Client: What chemical problem does this site pose? The target is a Streptomyces RelE family toxin from a type II toxin-antitoxin system, and the design is a 67-residue minibinder.

Target: MASTPRFTTTAQSALHALSPDVLQRYWTEIQSIAADPYGKGRPLRGIEDPYDRVLSFGDGWIRYSVRPLEEPEVLITDLDWYTL

Starting binder: MIEYEINVVESPDSPNDEGPAPMIQFTMEIPEGADLEEVREEILRRAKAEYPGEEFMVFLRRLRRVQ

Predicted starting complex, target first:
Amino acid sequence: MASTPRFTTTAQSALHALSPDVLQRYWTEIQSIAADPYGKGRPLRGIEDPYDRVLSFGDGWIRYSVRPLEEPEVLITDLDWYTL
Amino acid sequence: MIEYEINVVESPDSPNDEGPAPMIQFTMEIPEGADLEEVREEILRRAKAEYPGEEFMVFLRRLRRVQ
């Protein structure tokens, strides 16, 4: 289980643009990342750092990095949600 | 012209869910009157051509108006 996730400015801006229902879904997914930072999501192809990861879920995604400490640290770096 | 950041992300419904996931990010300028769904479909088509057998979603993020 990781520490409370931190957010880059980009990720904070993206979260603030979300509707309340979508934001609630994002908090659920972010908590799942914190609960299992190495088991959630997948590393990105072509990136040397296996701790730079993405979680896709339905109509959205979250990009994050994990510092591989005994208590892992999660930094949410970006996210977006599909809208028509 | 409007500048967009494009994120092409592997779909959670992709049958190829083992190993590293492709995520492609770039920017492009799109004319204001353009049909964004048509642009999304073209980007999707190109991504599928580069990585056959994988499924993607394409996200467009508006950045700024450009001249």

Consultant: Arginines, aspartates and aromatic rings share one surface, so a binder must cover greasy patches while compensating polar groups for lost water. Every structure and outcome here is computed, and none is measured. Each step modifies the template, the best design so far. The starting design has no reliable pose.

Client: What do R40H and E54R do?

Consultant: Together they underperform the template in silico. These substitutions, in the binder's first helix and a loop, leave the pose uncertain, so contacts cannot say why.

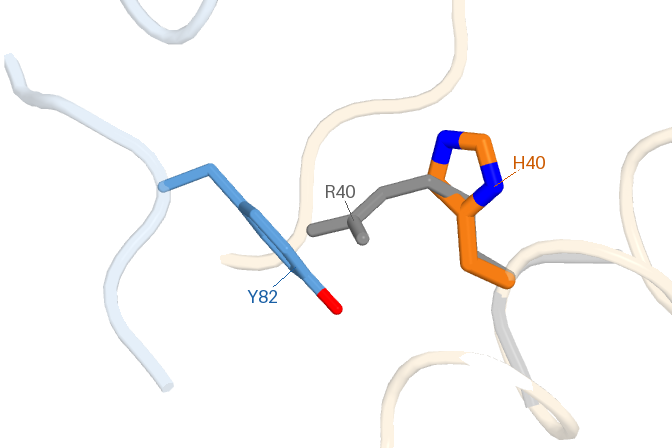
R40H near target Tyr82, with the old binder overlaid on the new pose; old side chains are gray, new ones orange and target residues blue. The close-ups each come from a single predicted structure, whose polar contacts are dashed; only those that persist from model to model count as bonds in the text.

Client: And F59L, in the third strand?

Consultant: It scores below the template. An aromatic ring is gone, but neither version docks convincingly enough to interpret.

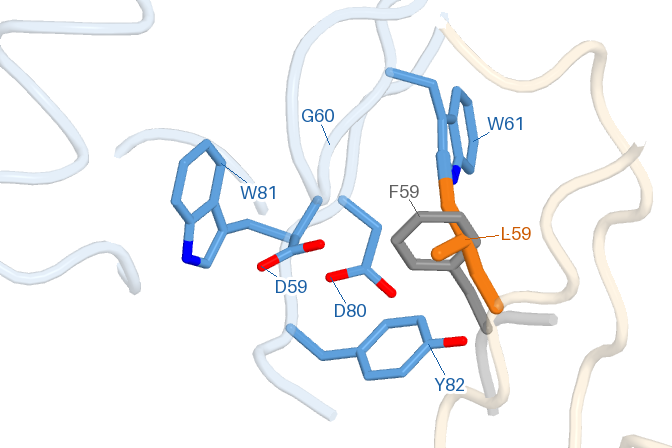
F59L with target Asp59, Trp61 and Tyr82.

Client: What about P20L, in a loop?

Consultant: It scores about level and is not kept. Leu20 does acquire a defined position, against target Pro43 and Arg45, with its backbone hydrogen-bonding to Arg45.

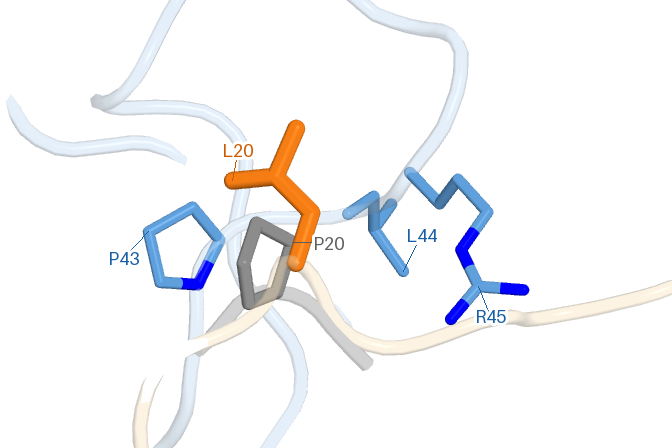
P20L with target Pro43, Leu44 and Arg45.

Client: E10K with D17N?

Consultant: The pair underperforms in silico. Acids leave the first strand and a loop, but no dependable pose explains the loss.

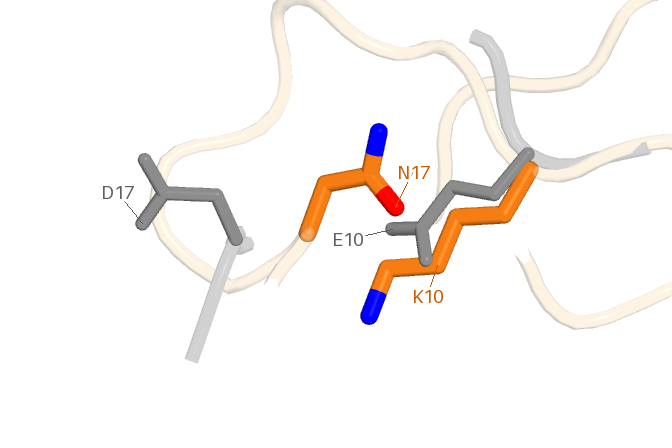
E10K and D17N, with the old binder overlaid on the new pose and no target residue close enough to draw.

Client: E5R, also in the first strand?

Consultant: This scores above the template and replaces it. A credible pose emerges, though Arg5 makes no consistent target contact. Reversing the charge may help indirectly.

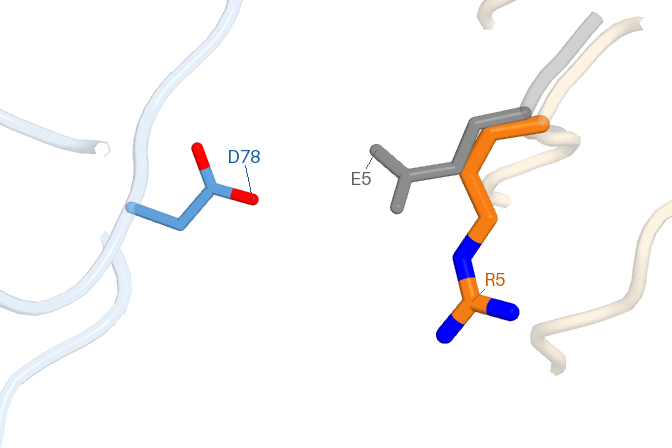
E5R with target Asp78.

Client: How does P22T fare, in the second strand?

Consultant: It outperforms the template in silico by a wide margin and is kept. Proline rested against target Arg45, whereas threonine hydrogen-bonds to it, although binder Glu18 loses its backbone bond to target Arg42. A small polar residue that favors strands probably suits this spot.

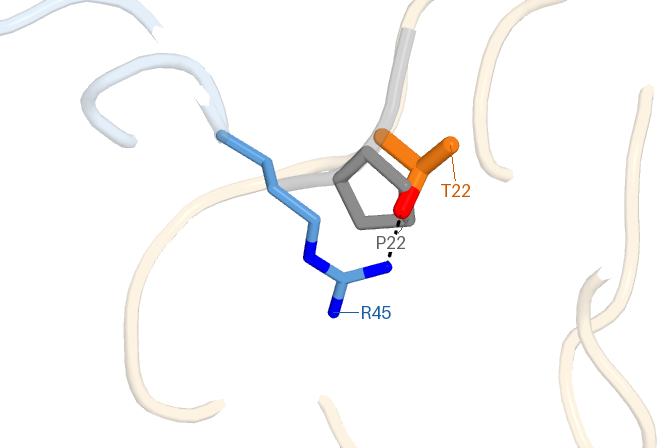
P22T with target Arg45.

Client: G19A plus F59Y?

Consultant: They score above the template, and both carry forward. Ala19 retains glycine's loop backbone bond to target Arg42. Tyr59 keeps most of phenylalanine's packing, including target Trp61, Trp81 and Tyr82, and adds a hydrogen bond to the backbone of target Asp59. Binder Arg40 gains a bond to the target's Thr83 backbone, and binder Met57 meets Tyr82. The hydroxyl plausibly helps, but neither substitution is tested alone.

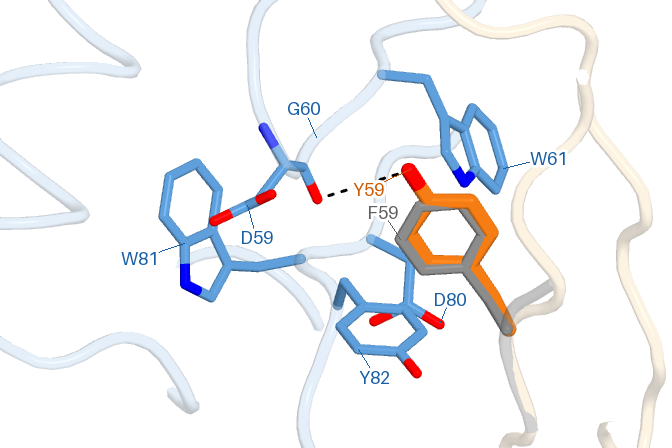
F59Y with target Asp59, Trp61, Trp81 and Tyr82.

Client: What happens with A21D in that loop?

Consultant: It underperforms in silico. Aspartate preserves alanine's backbone pairing with target Pro43 and Arg45 and forms a salt bridge with Arg42. However, binder Glu10 loses its own bridge to Arg42, and Pro20 its backbone bond. The new acid seems to compete for an arginine already engaged.

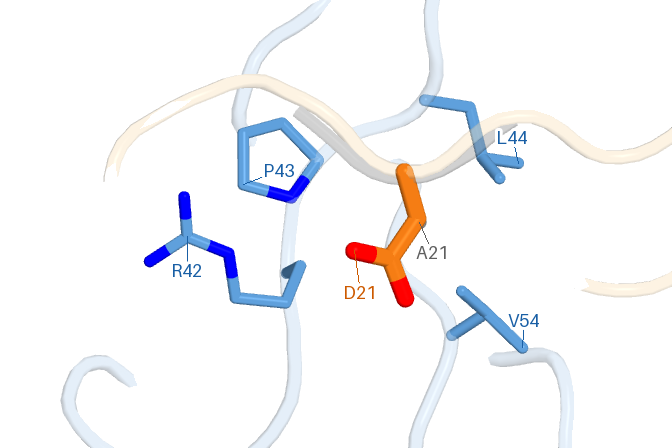
A21D with target Arg42, Pro43, Leu44 and Val54.

Client: R40E?

Consultant: That scores far below the template. Arginine lay against target Tyr82 and bonded to the Thr83 backbone; with glutamate, the whole pose becomes uncertain. A shorter, negative side chain presumably cannot donate that bond.

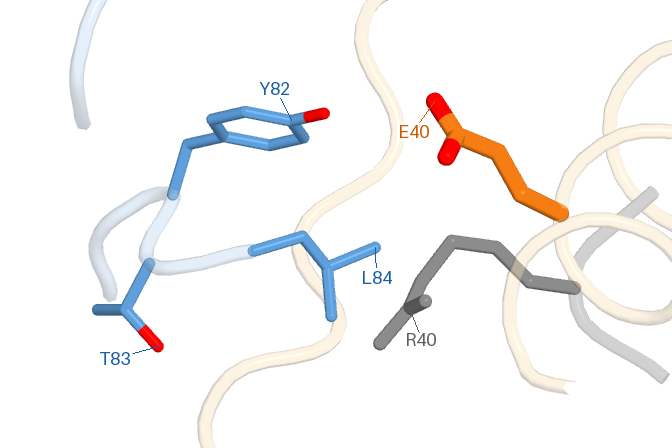
R40E with target Tyr82, Thr83 and Leu84.

Client: Q25I together with R40K?

Consultant: In silico, they underperform heavily. In the second strand, isoleucine forfeits glutamine's hydrogen bond to target Arg63. Lys40 only grazes target Tyr82 and Leu84. Binder Glu10 and Tyr59 also lose hydrogen bonds, and a new salt bridge from binder Arg5 to target Asp78 does not compensate.

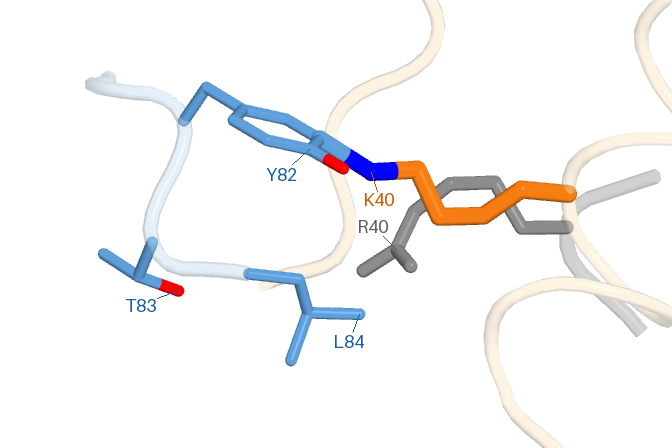
R40K, in the double substitution, with target Tyr82, Thr83 and Leu84.

Client: And R40K alone?

Consultant: It scores below the template, though less severely. Lysine keeps the Thr83 bond but loses the Tyr82 packing, suggesting that arginine's flat guanidinium matters beyond its charge. The comparison also implies that Q25I carries a cost.

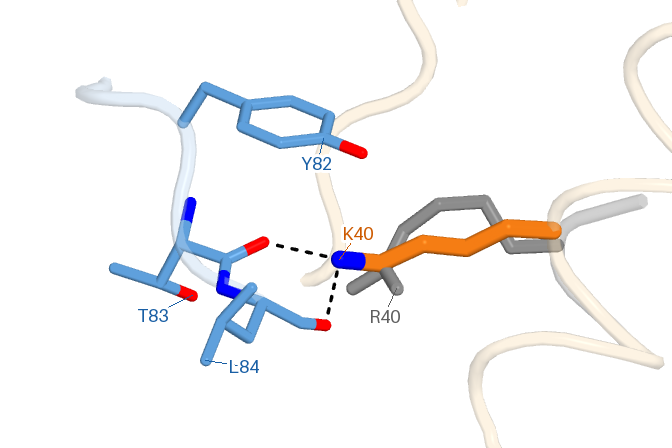
R40K alone with target Tyr82, Thr83 and Leu84.

Client: M23P, in the second strand?

Consultant: The design scores far below the template. Methionine covered target Leu44 and Trp61, and proline leaves no trustworthy pose. It probably both uncovers this hydrophobic patch and distorts the strand.

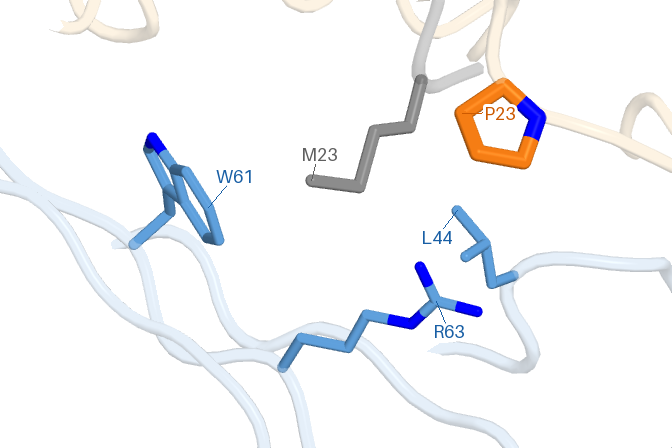
M23P with target Leu44, Trp61 and Arg63.

Client: What of D17P, E32D, E37Q and M57T combined?

Consultant: The set outperforms the template in silico and takes its place. Pro17 keeps the backbone bond to target Arg42. Loop position 32 stays out of steady contact, and helix position 37 loses its faint touch on target Tyr82 and Leu84. In the third strand, Thr57 retains Tyr82 but releases target Asp59, while binder Tyr59 shifts its bond to the target's Gly60 backbone. Proline may stiffen the loop, but no single substitution can be credited.

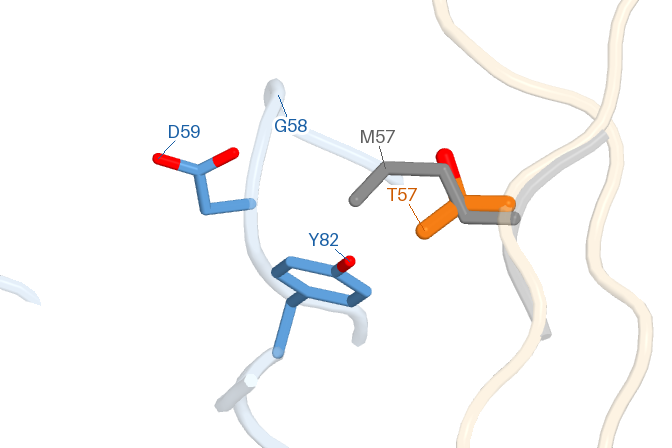
M57T with target Gly58, Asp59 and Tyr82.

Client: T22Y?

Consultant: It underperforms sharply in silico. Tyrosine still hydrogen-bonds to target Arg45 and also packs against it, but binder Tyr51 and Glu54 lose their packing and salt bridge there. The bulky ring appears to displace the arginine's other partners.

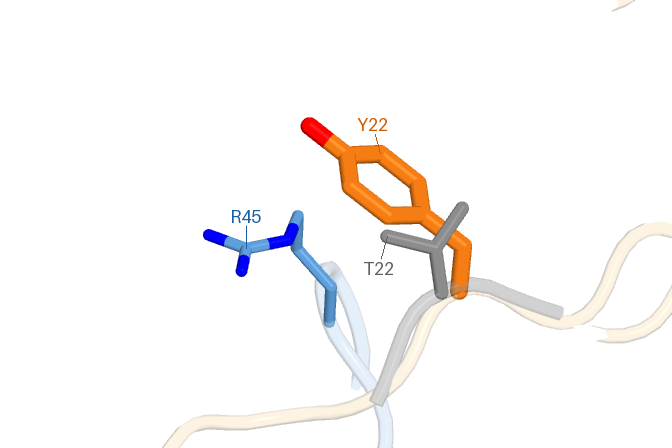
T22Y with target Arg45.

Client: T22I?

Consultant: Isoleucine scores below threonine. Packing replaces the hydrogen bond to Arg45, and the Glu54 salt bridge disappears. Both residues are beta-branched, so threonine's hydroxyl and smaller size probably make the difference.

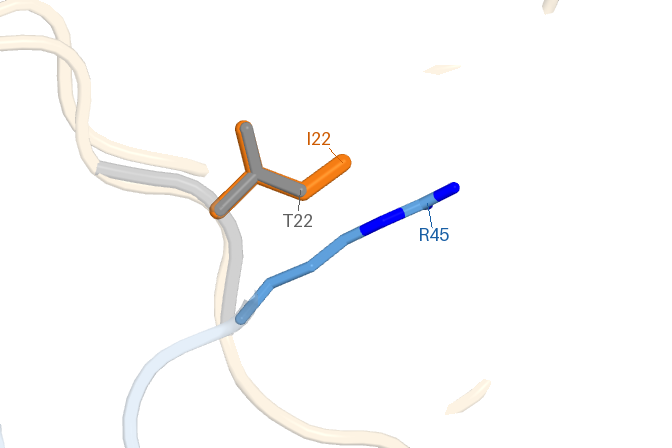
T22I with target Arg45.

Client: N16D, back in the loop?

Consultant: This underperforms in silico. Asn16 bonded through its backbone to target Arg42, which aspartate hardly reaches despite its complementary charge.

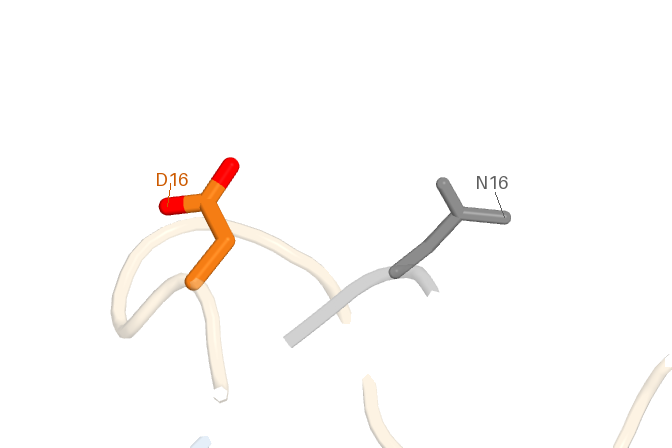
N16D, with the old binder overlaid on the new pose and no target residue close enough to draw.

Client: And N16E?

Consultant: Glutamate also scores below asparagine. The backbone bond survives, so contacts do not explain it. Extra negative charge may be unwelcome in this already acidic loop.

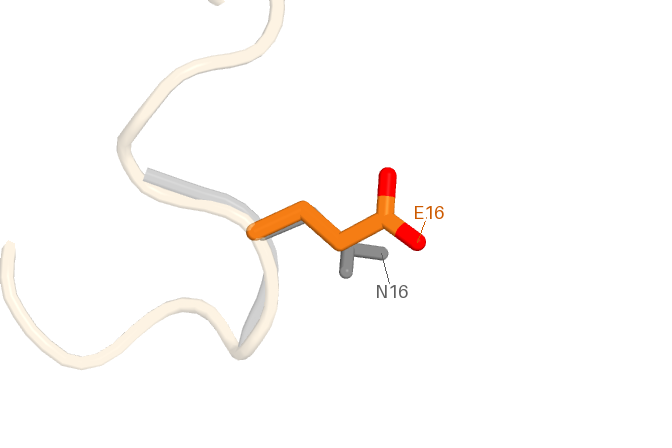
N16E, with no target residue close enough to draw.

Client: L60Q, in the third strand?

Consultant: In silico, it underperforms. Leucine only brushed target Asp80, and glutamine adds similarly marginal contact with Thr83 and Leu84. Neighboring binder Tyr59 moves its bond from target Gly60 to Gly58, so leucine may help position the strand.

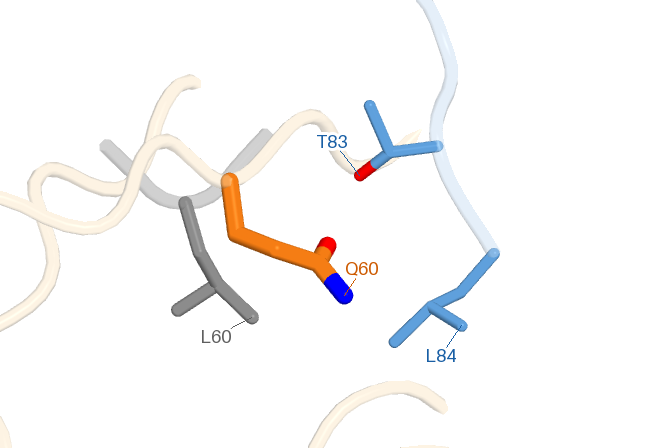
L60Q with target Thr83 and Leu84.

Client: Which design is best overall?

Consultant: The one carrying E5R, D17P, G19A, P22T, E32D, E37Q, M57T and F59Y. It scores far above the start and has a confidently predicted interface.

Final binder: MIEYRINVVESPDSPNPEAPATMIQFTMEIPDGADLQEVREEILRRAKAEYPGEEFTVYLRRLRRVQ

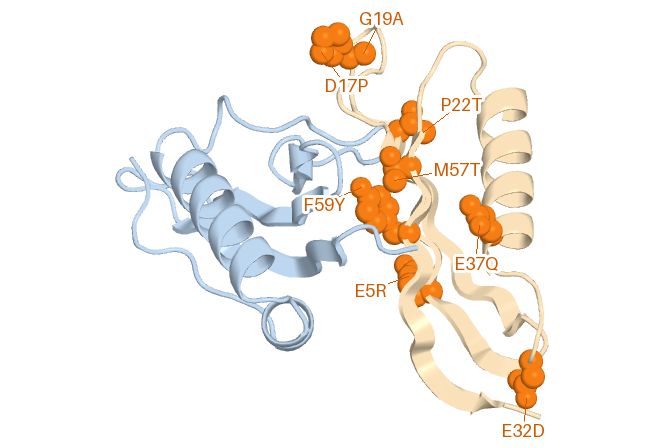
The final complex, with the target pale blue, the binder pale orange and side chains that differ from the start as orange spheres.

Client: What does this target want from a binder?

Consultant: The predictions favor a binder loop, at positions 16 to 21, that offers its backbone to the target's Arg42 to Arg45 stretch. Binder Glu10 pairs with Arg42, while small, polar Thr22 shares Arg45 with binder Tyr51 and Glu54.

They also favor hydrophobic Met23 over target Leu44 and Trp61, polar Gln25 at target Arg63, aromatic Tyr59 among the target's rings, and Arg40 against target Tyr82 and the Thr83 backbone. Binder Arg61 bridges target Asp78 and Asp80, though no step tests it.

On the binder, they argue against acids at 16, 21 and 40, lysine at 40, bulky or nonpolar residues at 22, proline at 23 and glutamine at 60. A new contact can cost more than it adds when it displaces existing ones.